# Antibody recognition of a Thoeris anti-defense 2-like protein

The target was a Thoeris anti-defense 2-like domain-containing protein from Leptotrichiaceae.

Target sequence: MTFSEAFTIIREDGAKAMRLPKWNNDVRVKVQNLDGTLCNTHPYLYVESRFGRVPWIPNYVELFAKEWEIV

Starting antibody Fv: VH: QVQLQQSGAELMKPGASVKISCKSTGYTSTRLVMEWIKQRPGHGLEWIGEIRLAYGATNYNEKFKGKATFTADTSSNTAYMQLSSLTFEDSAVYYCARPNSRTMDYLAVYWGQGTSVTVSS VL: DIVMTQSPSSLSASLGGRVTITCKASQDIGKHVGWYQHRPGKGPRLLIHYASDLEPGIPSRFSGGGSGRDYSFNISNLEPEDIATYYCLQDYGLATFGGGTKLEIK

Co-folded model of the target and the binder:
């Protein structure tokens, strides 16, 4: 699926994530939705991996990919 | 054109510690991960572990926990590996390597020239 | 730890010939395997990622395949510069190398 299709799914279901098939098995993109605290002022996308959680800064190869999967 | 420049050869005594540097030049990225690999004569290649330079997060092969310690200086894109309590079995060539930062796979594409560590009494 | 059992440990083959190297993983690794060449006096070089995908600039005489636990690597039309030790590496979890295969050309 496209980035747009995958993103729509994961922003509506916080239990889901998206990834490209050839990424390492532990790597996925998730949405951090607002949780009503002062620590989180806007939703954002982050990468979850064996390195922990960091804000996701996509590149154009990723944004224009058509192989996105929901996990 | 990414280049990895490692520090020079080290002659060490048992029980000492050594710190190897690896500087990445050319392309820089917050996705920069540095891998460390040991090549002991007759034993092939062993993966030691990895560090994400921007955030300092590390993962170690269990075999090397307590032996190897990774640090990084993000302002200079330099990764460091310290080997503690050196023994004869730590005599090897040590490589730093990094993946292509365009992708989220961690297979090393760029390799340093290697740093020889020799431990002898 | 995911163990990669690489076979054979050494090979001897003729110029223009073909060789096959295998790696068996201790669990399903979902094609998360790379193949490296380590020539004497040079650093290791990644040839193949994701089991079968050639790295840019690698000749098509190198190939890989497999799935699940069982992976293979092939060199056809052997050339003198192919004298090296070859390694599989899994990156499904924390990385581990296979034991290596020394290739000699007679």
């Amino acid at each position: 699926m496209t980035f747009s299709e995958a993103f729509t799914i994961i922003r509506e279901d916080g239990a889901k994530a998206m990834r490209l098939p050839k990424w390492n098995n532990d790597v996925r993109v998730k949405v951090q939705n607002l949780d009503g605290t002062l620590c989180n002022t806007h939703p954002y996308l982050y990468v979850e991996s064996r390195f922990g959680r960091v804000p996701w800064i996509p590149n154009y190869v990723e944004l224009f990919a058509k192989e996105w999967e929901i996990v | 054109q990414v280049q990895l420049q490692q520090s020079g050869a080290e002659l060490m005594k048992p029980g000492a510690s050594v710190k190897i540097s690896c500087k990445s030049t050319g392309y820089t990225s917050t996705r920069l991960v540095m891998e460390w690999i040991k090549q002991r004569p007759g034993h092939g290649l062993e993966w030691i572990g990895e560090i994400r330079l921007a955030y300092g997060a590390t993962n170690y092969n269990e075999k090397f926990k307590g032996k190897a310690t990774f640090t990084a200086d993000t302002s200079s894109n330099t990764a460091y590996m310290q080997l503690s309590s050196l023994t004869f079995e730590d005599s090897a060539v040590y490589y730093c390597a990094r993946p292509n930062s365009r992708t989220m796979d961690y297979l090393a594409v760029y390799w340093g020239q290697g740093t020889s560590v020799t431990v002898s009494s | 730890d995911i163990v990669m059992t690489q076979s054979p440990s050494s090979l001897s083959a003729s110029l223009g010939g073909r060789v096959t190297i295998t790696c068996k993983a201790s669990q399903d690794i979902g094609k998360h395997v790379g193949w490296y060449q380590h020539r004497p006096g040079k650093g290791p070089r990644l040839l193949i990622h994701y089991a079968s995908d050639l790295e840019p600039g690698i000749p098509s005489r190198f190939s890989g395949g497999g799935s699940g636990r069982d992976y293979s690597f092939n060199i056809s039309n052997l050339e003198p510069e192919d004298i090296a030790t070859y390694y599989c590496l899994q990156d499904y979890g924390l990385a581990t190398f296979g034991g290596g295969t020394k290739l000699e050309i007679k």

All structures and outcomes described here were predicted by a structural model, and none was verified by measurement.

## Contacts with K22, E62 and F51

The first variant carried L:Y50S (H: and L: mark the heavy and light chains, target residues have no prefix, and each chain is numbered sequentially). The original tyrosine, in CDR-L2, lay against K22. The mutation brought a predicted loss, and the model could no longer place the antibody reliably. An aromatic ring can cover the hydrocarbon stem of a lysine, and serine was probably too small to do so. The parent sequence, meaning the best design so far, stayed unchanged, as it did whenever a variant failed to surpass it.

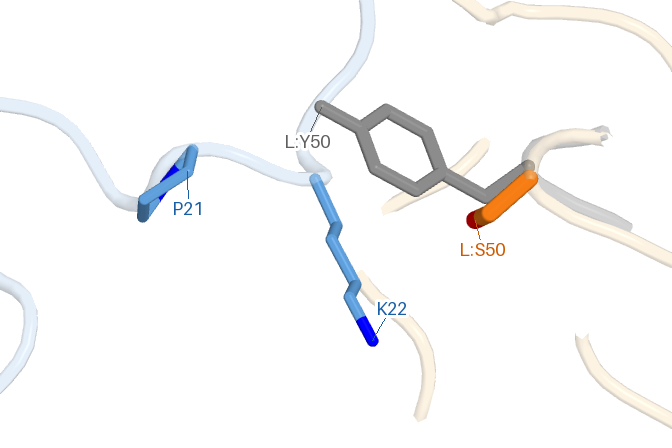
L:Y50S is laid onto the parent pose near P21 and K22, with the old side chain gray, the new one orange and target residues blue. In every panel, a dashed line is a polar contact in that particular model; the text goes by what most predictions agree on, which may be fewer bonds.

H:D105N in CDR-H3 was paired with L:L94V in CDR-L3. The aspartate had only grazed K22 and N24, and the leucine had grazed R50. Together the mutations were predicted to be tolerated. H:N105 donated a hydrogen bond to the backbone of K22, while L:V94 made no consistent contact. Both positions seemed peripheral, and the added bond brought the pair no net benefit.

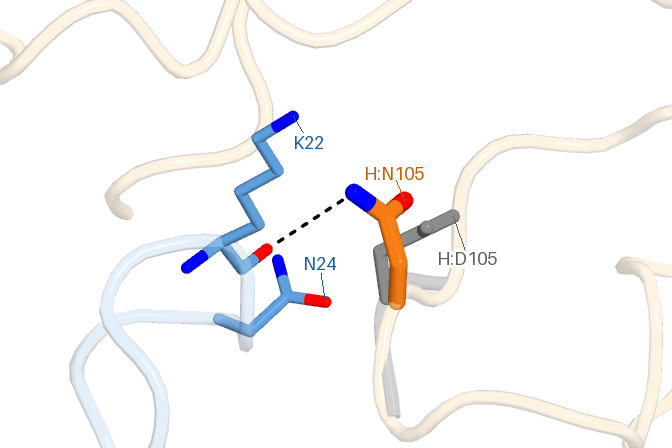
H:D105N is shown beside K22 and N24.

The next variant combined H:R31Q and H:V33T in CDR-H1. The arginine had formed a salt bridge with E62 and a hydrogen bond to the backbone of I57, and the valine had rested on F51. This variant came out behind in the prediction, with no dependable binding geometry. Glutamine lacks the charge for a salt bridge, and threonine puts a hydroxyl into a nonpolar contact, so either could have been responsible.

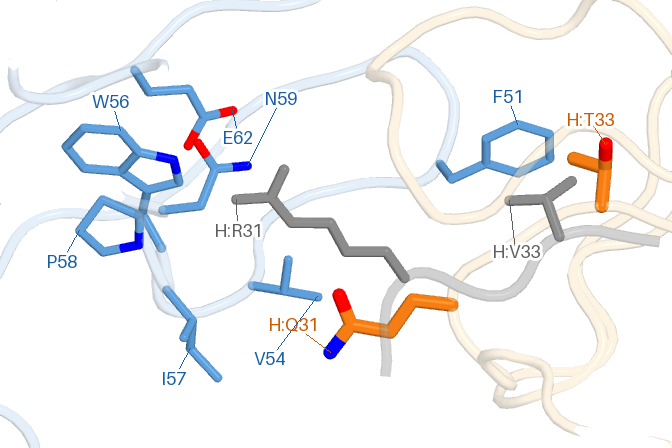
H:R31Q and H:V33T are shown with target residues including F51, I57 and E62.

H:A57K lengthened a small CDR-H2 side chain that touched F51. By the score, it was level with the parent sequence. The lysine still met F51, presumably using its methylene groups in place of the alanine methyl, and its charge found no partner.

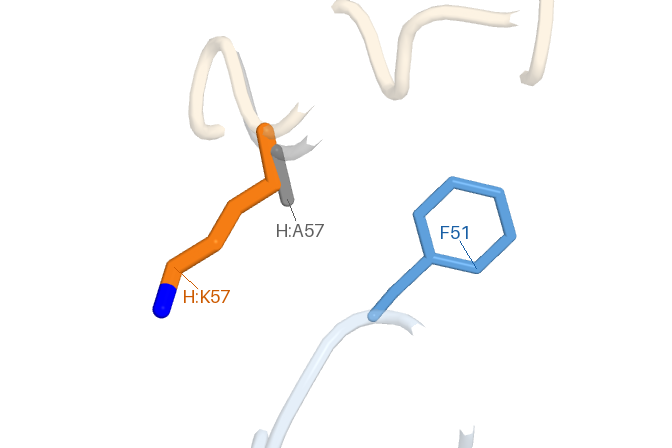
H:A57K is shown next to F51.

## Around W23, R50 and the light-chain contacts

H:M104L was introduced together with L:Y50D. The CDR-H3 methionine had nestled against W23, V27 and V47, with a backbone-to-backbone hydrogen bond to N24, while the tyrosine had covered K22. The pair was expected to reduce affinity, and the modelled complex became uncertain. Because losing L:Y50 had already been costly on its own, the result said little about leucine at H:104.

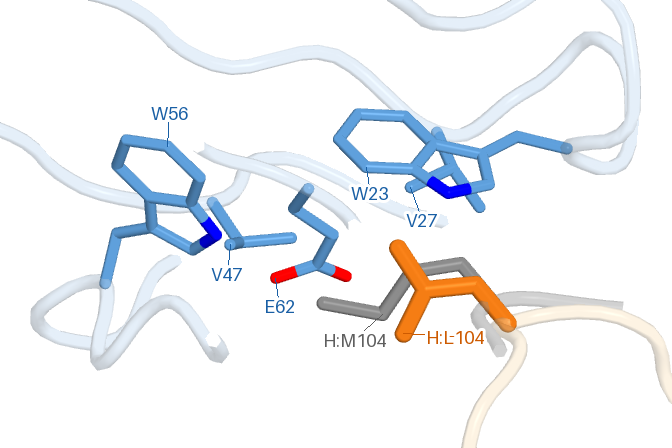
H:M104L is shown among W23, V27, V47, W56 and E62.

L:G93A added a methyl group to a CDR-L3 glycine that brushed R50. The prediction showed neither a gain nor a loss. Alanine remained at the fringe of R50, which suggested room for a small side chain but little for it to do.

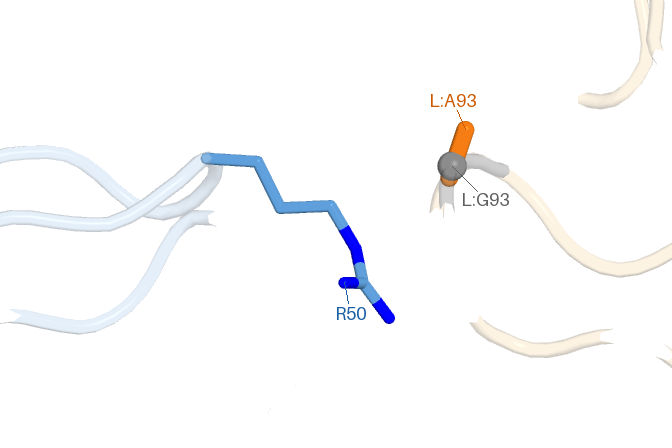
L:G93A is shown near R50.

In CDR-H2, H:N59F replaced an asparagine that leaned on R50. The variant was inferior by the score and gave no trustworthy pose from which to read contacts. Aromatic rings can stack favorably on arginine, but this site may have lacked the space or preferred a polar neighbor.

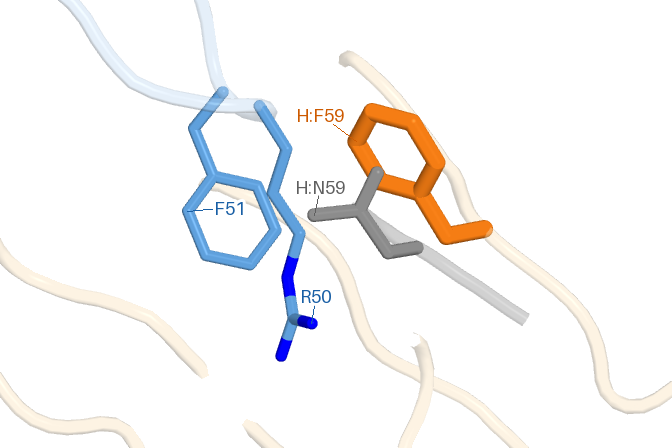
H:N59F is shown with R50 and F51.

L:D53S, in CDR-L2, was combined with L:L94V. The aspartate had made a salt bridge with K22, whereas the leucine had scarcely reached R50. The combination was predicted to be damaging, and the antibody's placement was unresolved. Since L:L94V had appeared in a tolerated variant, removal of the negative charge beside K22 was the likelier cause.

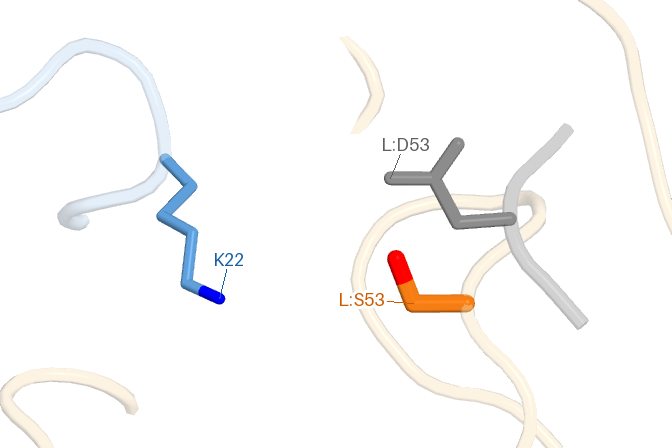
L:D53S is shown beside K22.

L:Y50Q and L:D53E changed both the ring that lay on K22 and the carboxylate that paired with it. A predicted loss followed, without a well-defined complex. Glutamate kept the charge but moved it outward, and glutamine offered no aromatic face. The missing ring could have been explanation enough, leaving the effect of the longer acid unknown.

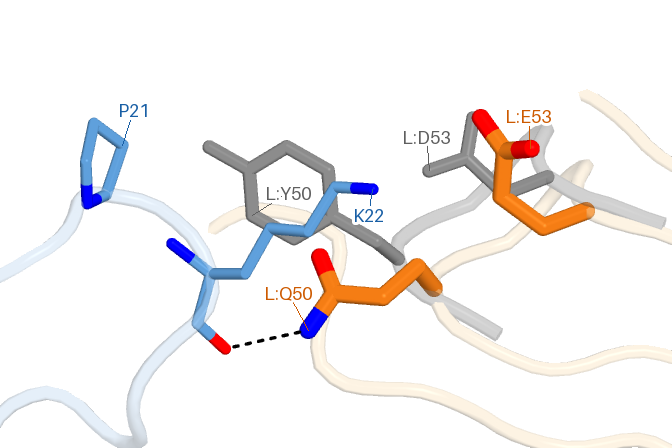
L:Y50Q and L:D53E are shown with P21 and K22.

Adjacent arginines entered CDR-L3 through L:Y92R and L:G93R. The tyrosine had packed against N25 and hydrogen-bonded to it, and the glycine had lain at the edge of R50. The variant fell behind the parent sequence in the prediction, and its contacts could not be assigned. Loss of the ring at N25 and added positive charge near R50 were both plausible causes.

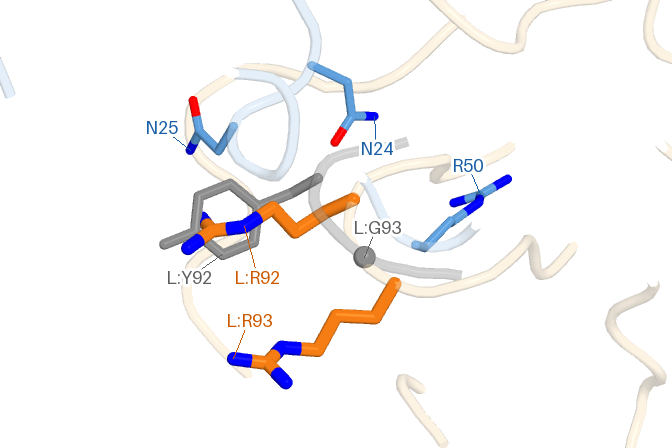
L:Y92R and L:G93R are shown near N24, N25 and R50.

H:E50R reversed the charge of a CDR-H2 glutamate that formed a salt bridge with the target's R50 and also touched F51. This mutation was expected to reduce affinity. No reliable pose emerged, but exchanging an ion pair for neighboring positive charges offered a simple rationale.

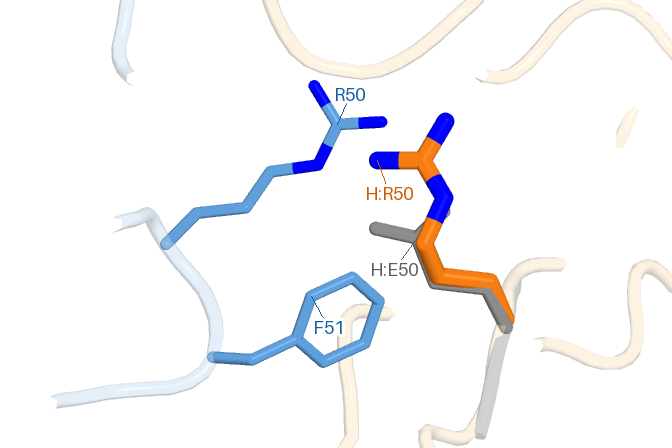
H:E50R is laid onto the parent pose beside the target's R50 and F51.

Another variant joined H:E50F to L:Y50E, replacing the glutamate at R50 and F51 and the tyrosine at K22. It was inferior by the score, and the model did not settle on an arrangement. Each mutation removed a side chain whose separate replacement had been unfavorable, so both may have contributed.

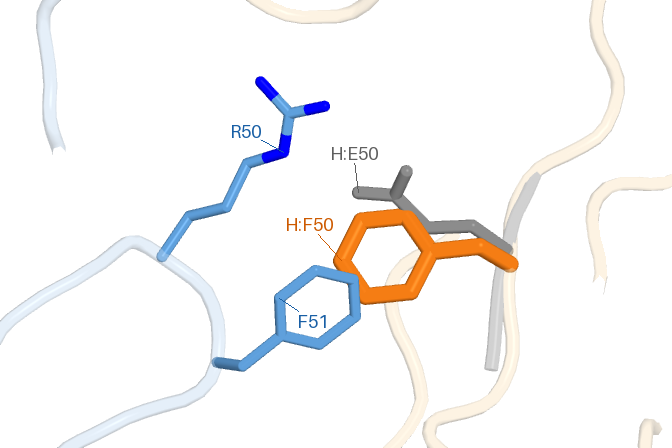
H:E50F is laid onto the parent pose with R50 and F51.

## The nonpolar patch and the K22–N25 loop

H:M104Y placed a tyrosine where methionine had contacted W23, V27 and V47 and bonded through its backbone to N24. The result was a large predicted gain, and the variant became the parent sequence. H:Y104 kept those interactions and also reached W56. Its broad, rigid ring probably filled this tryptophan-lined patch more completely than the flexible methionine had.

The surroundings adjusted as well. L:H32 shifted from N24 to K22 and L:Y50 picked up P21, while N24 lost its hydrogen bonds with the H:Y106 backbone and the L:D91 side chain.

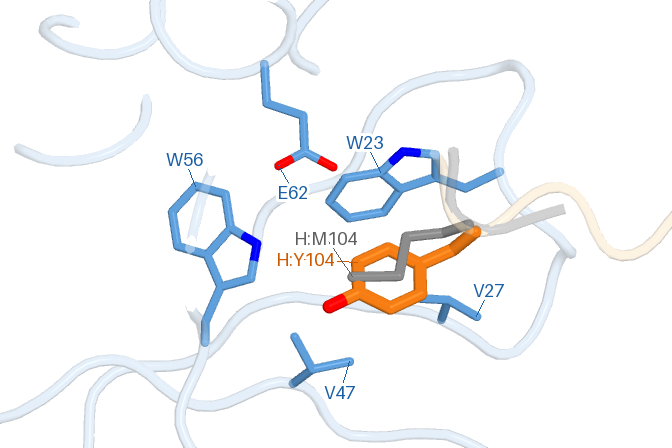
H:M104Y is shown among W23, V27, V47, W56 and E62.

On this background, L:H32Y in CDR-L1 was paired with L:D91Y in CDR-L3. The histidine now touched K22, and the aspartate held N24 through a backbone hydrogen bond. The variant came out ahead in the prediction, and both mutations were carried forward. L:Y32 spread across K22, W23, N24 and N25 and hydrogen-bonded to the backbone of W23, while L:Y91 retained the backbone bond to N24. H:Y106 regained its bond to N24, and L:Y50 left P21. Wider coverage of the loop by L:Y32 was a plausible reason, although neither mutation was tested alone.

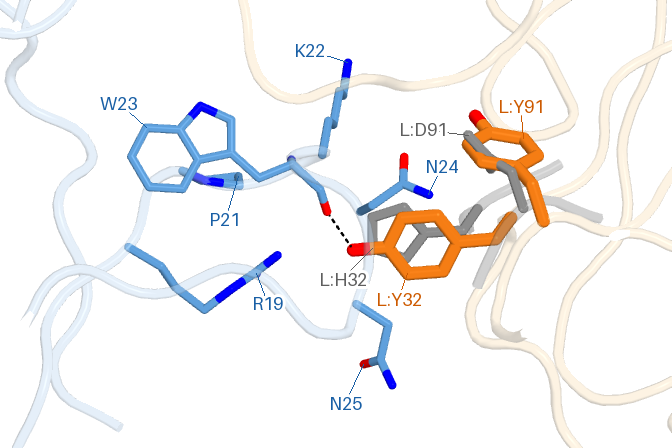
L:H32Y and L:D91Y are shown with R19 and the stretch from P21 to N25.

## Charged side chains of the heavy chain

H:R31F and H:E50I exchanged charged residues for hydrophobic ones. The arginine had engaged E62 and the I57 backbone, and the glutamate had engaged R50 and F51. The pair was predicted to be severely damaging and was not retained. H:F31 touched V47 and H:I50 touched F51, but the salt bridges and the bond to I57 were gone. H:Y104 also lost W56, H:Y106 lost V27, and H:R102 lost its backbone bond to the target's N59. New hydrogen bonds to N25 and D26 apparently did not compensate, which suggested that the ion pairs had helped to seat the heavy chain.

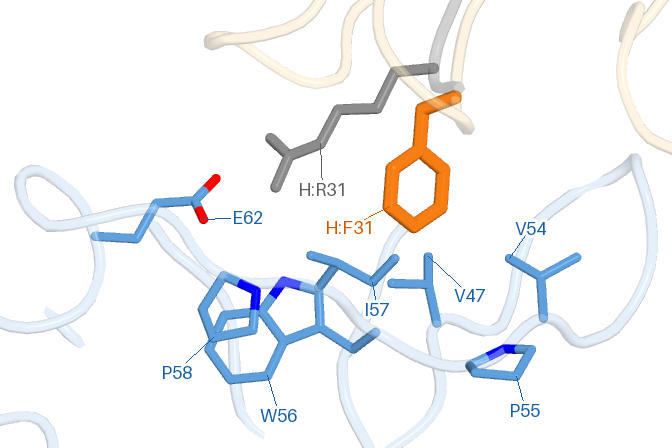
H:R31F is shown with target residues including V47, I57 and E62.

H:R52L in CDR-H2 was combined with H:D105E in CDR-H3. The arginine had lain against F51 without forming a salt bridge, and the aspartate had only skimmed K22 and N24. This variant was superior by the score and replaced the parent sequence. H:L52 preserved the contact with F51, H:E105 settled against K22, and H:Y55 gained a contact with P55. Leucine may have suited the phenyl ring better, and the longer acid may have reached the lysine more easily, but their contributions could not be separated.

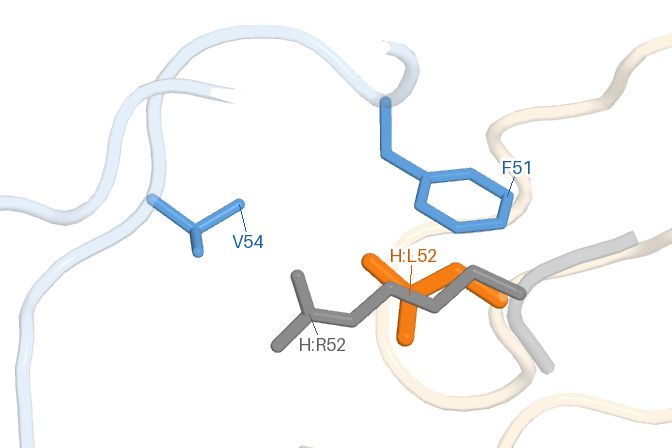
H:R52L is shown beside F51 and V54.

## The interface as a whole

The best design carried H:R52L, H:M104Y, H:D105E, L:H32Y and L:D91Y. It was far superior to the starting antibody by the score, and its interface was predicted with confidence.

Final sequence: VH: QVQLQQSGAELMKPGASVKISCKSTGYTSTRLVMEWIKQRPGHGLEWIGEILLAYGATNYNEKFKGKATFTADTSSNTAYMQLSSLTFEDSAVYYCARPNSRTYEYLAVYWGQGTSVTVSS VL: DIVMTQSPSSLSASLGGRVTITCKASQDIGKYVGWYQHRPGKGPRLLIHYASDLEPGIPSRFSGGGSGRDYSFNISNLEPEDIATYYCLQYYGLATFGGGTKLEIK

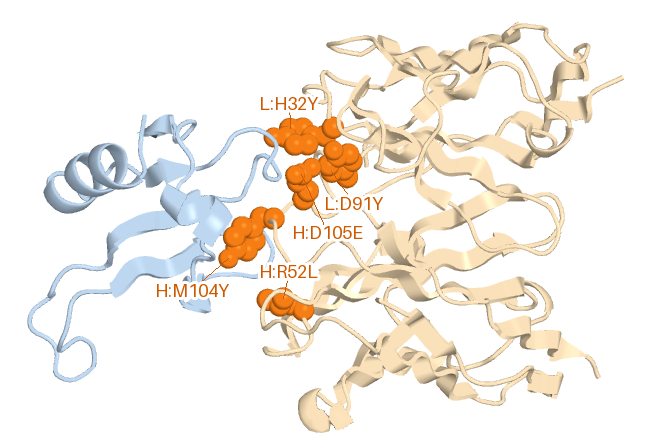
The whole final complex is shown with the target pale blue, the antibody pale orange and the side chains that differ from the start as orange spheres.

The predictions most clearly favored a large aromatic residue, tyrosine, at H:104, against W23, V27, V47 and W56. Along the K22–N25 loop they favored tyrosine at L:50 and, as a pair, at L:32 and L:91, with L:Y92 and H:Y106 retained. Around F51, the preferred design offered nonpolar surface from H:V33, H:L52 and H:A57, the leucine having arrived together with H:E105 at K22.

The predictions also favored keeping charges that had a partner: H:R31 with E62, H:E50 with R50 and L:D53 with K22. They argued against a positive residue at H:50, phenylalanine at H:59, a small polar residue in place of L:Y50, and trading the heavy-chain salt bridges for hydrophobic contacts. The mutations tried at H:57, and the small changes at L:93 and L:94, appeared tolerable but offered no predicted advantage.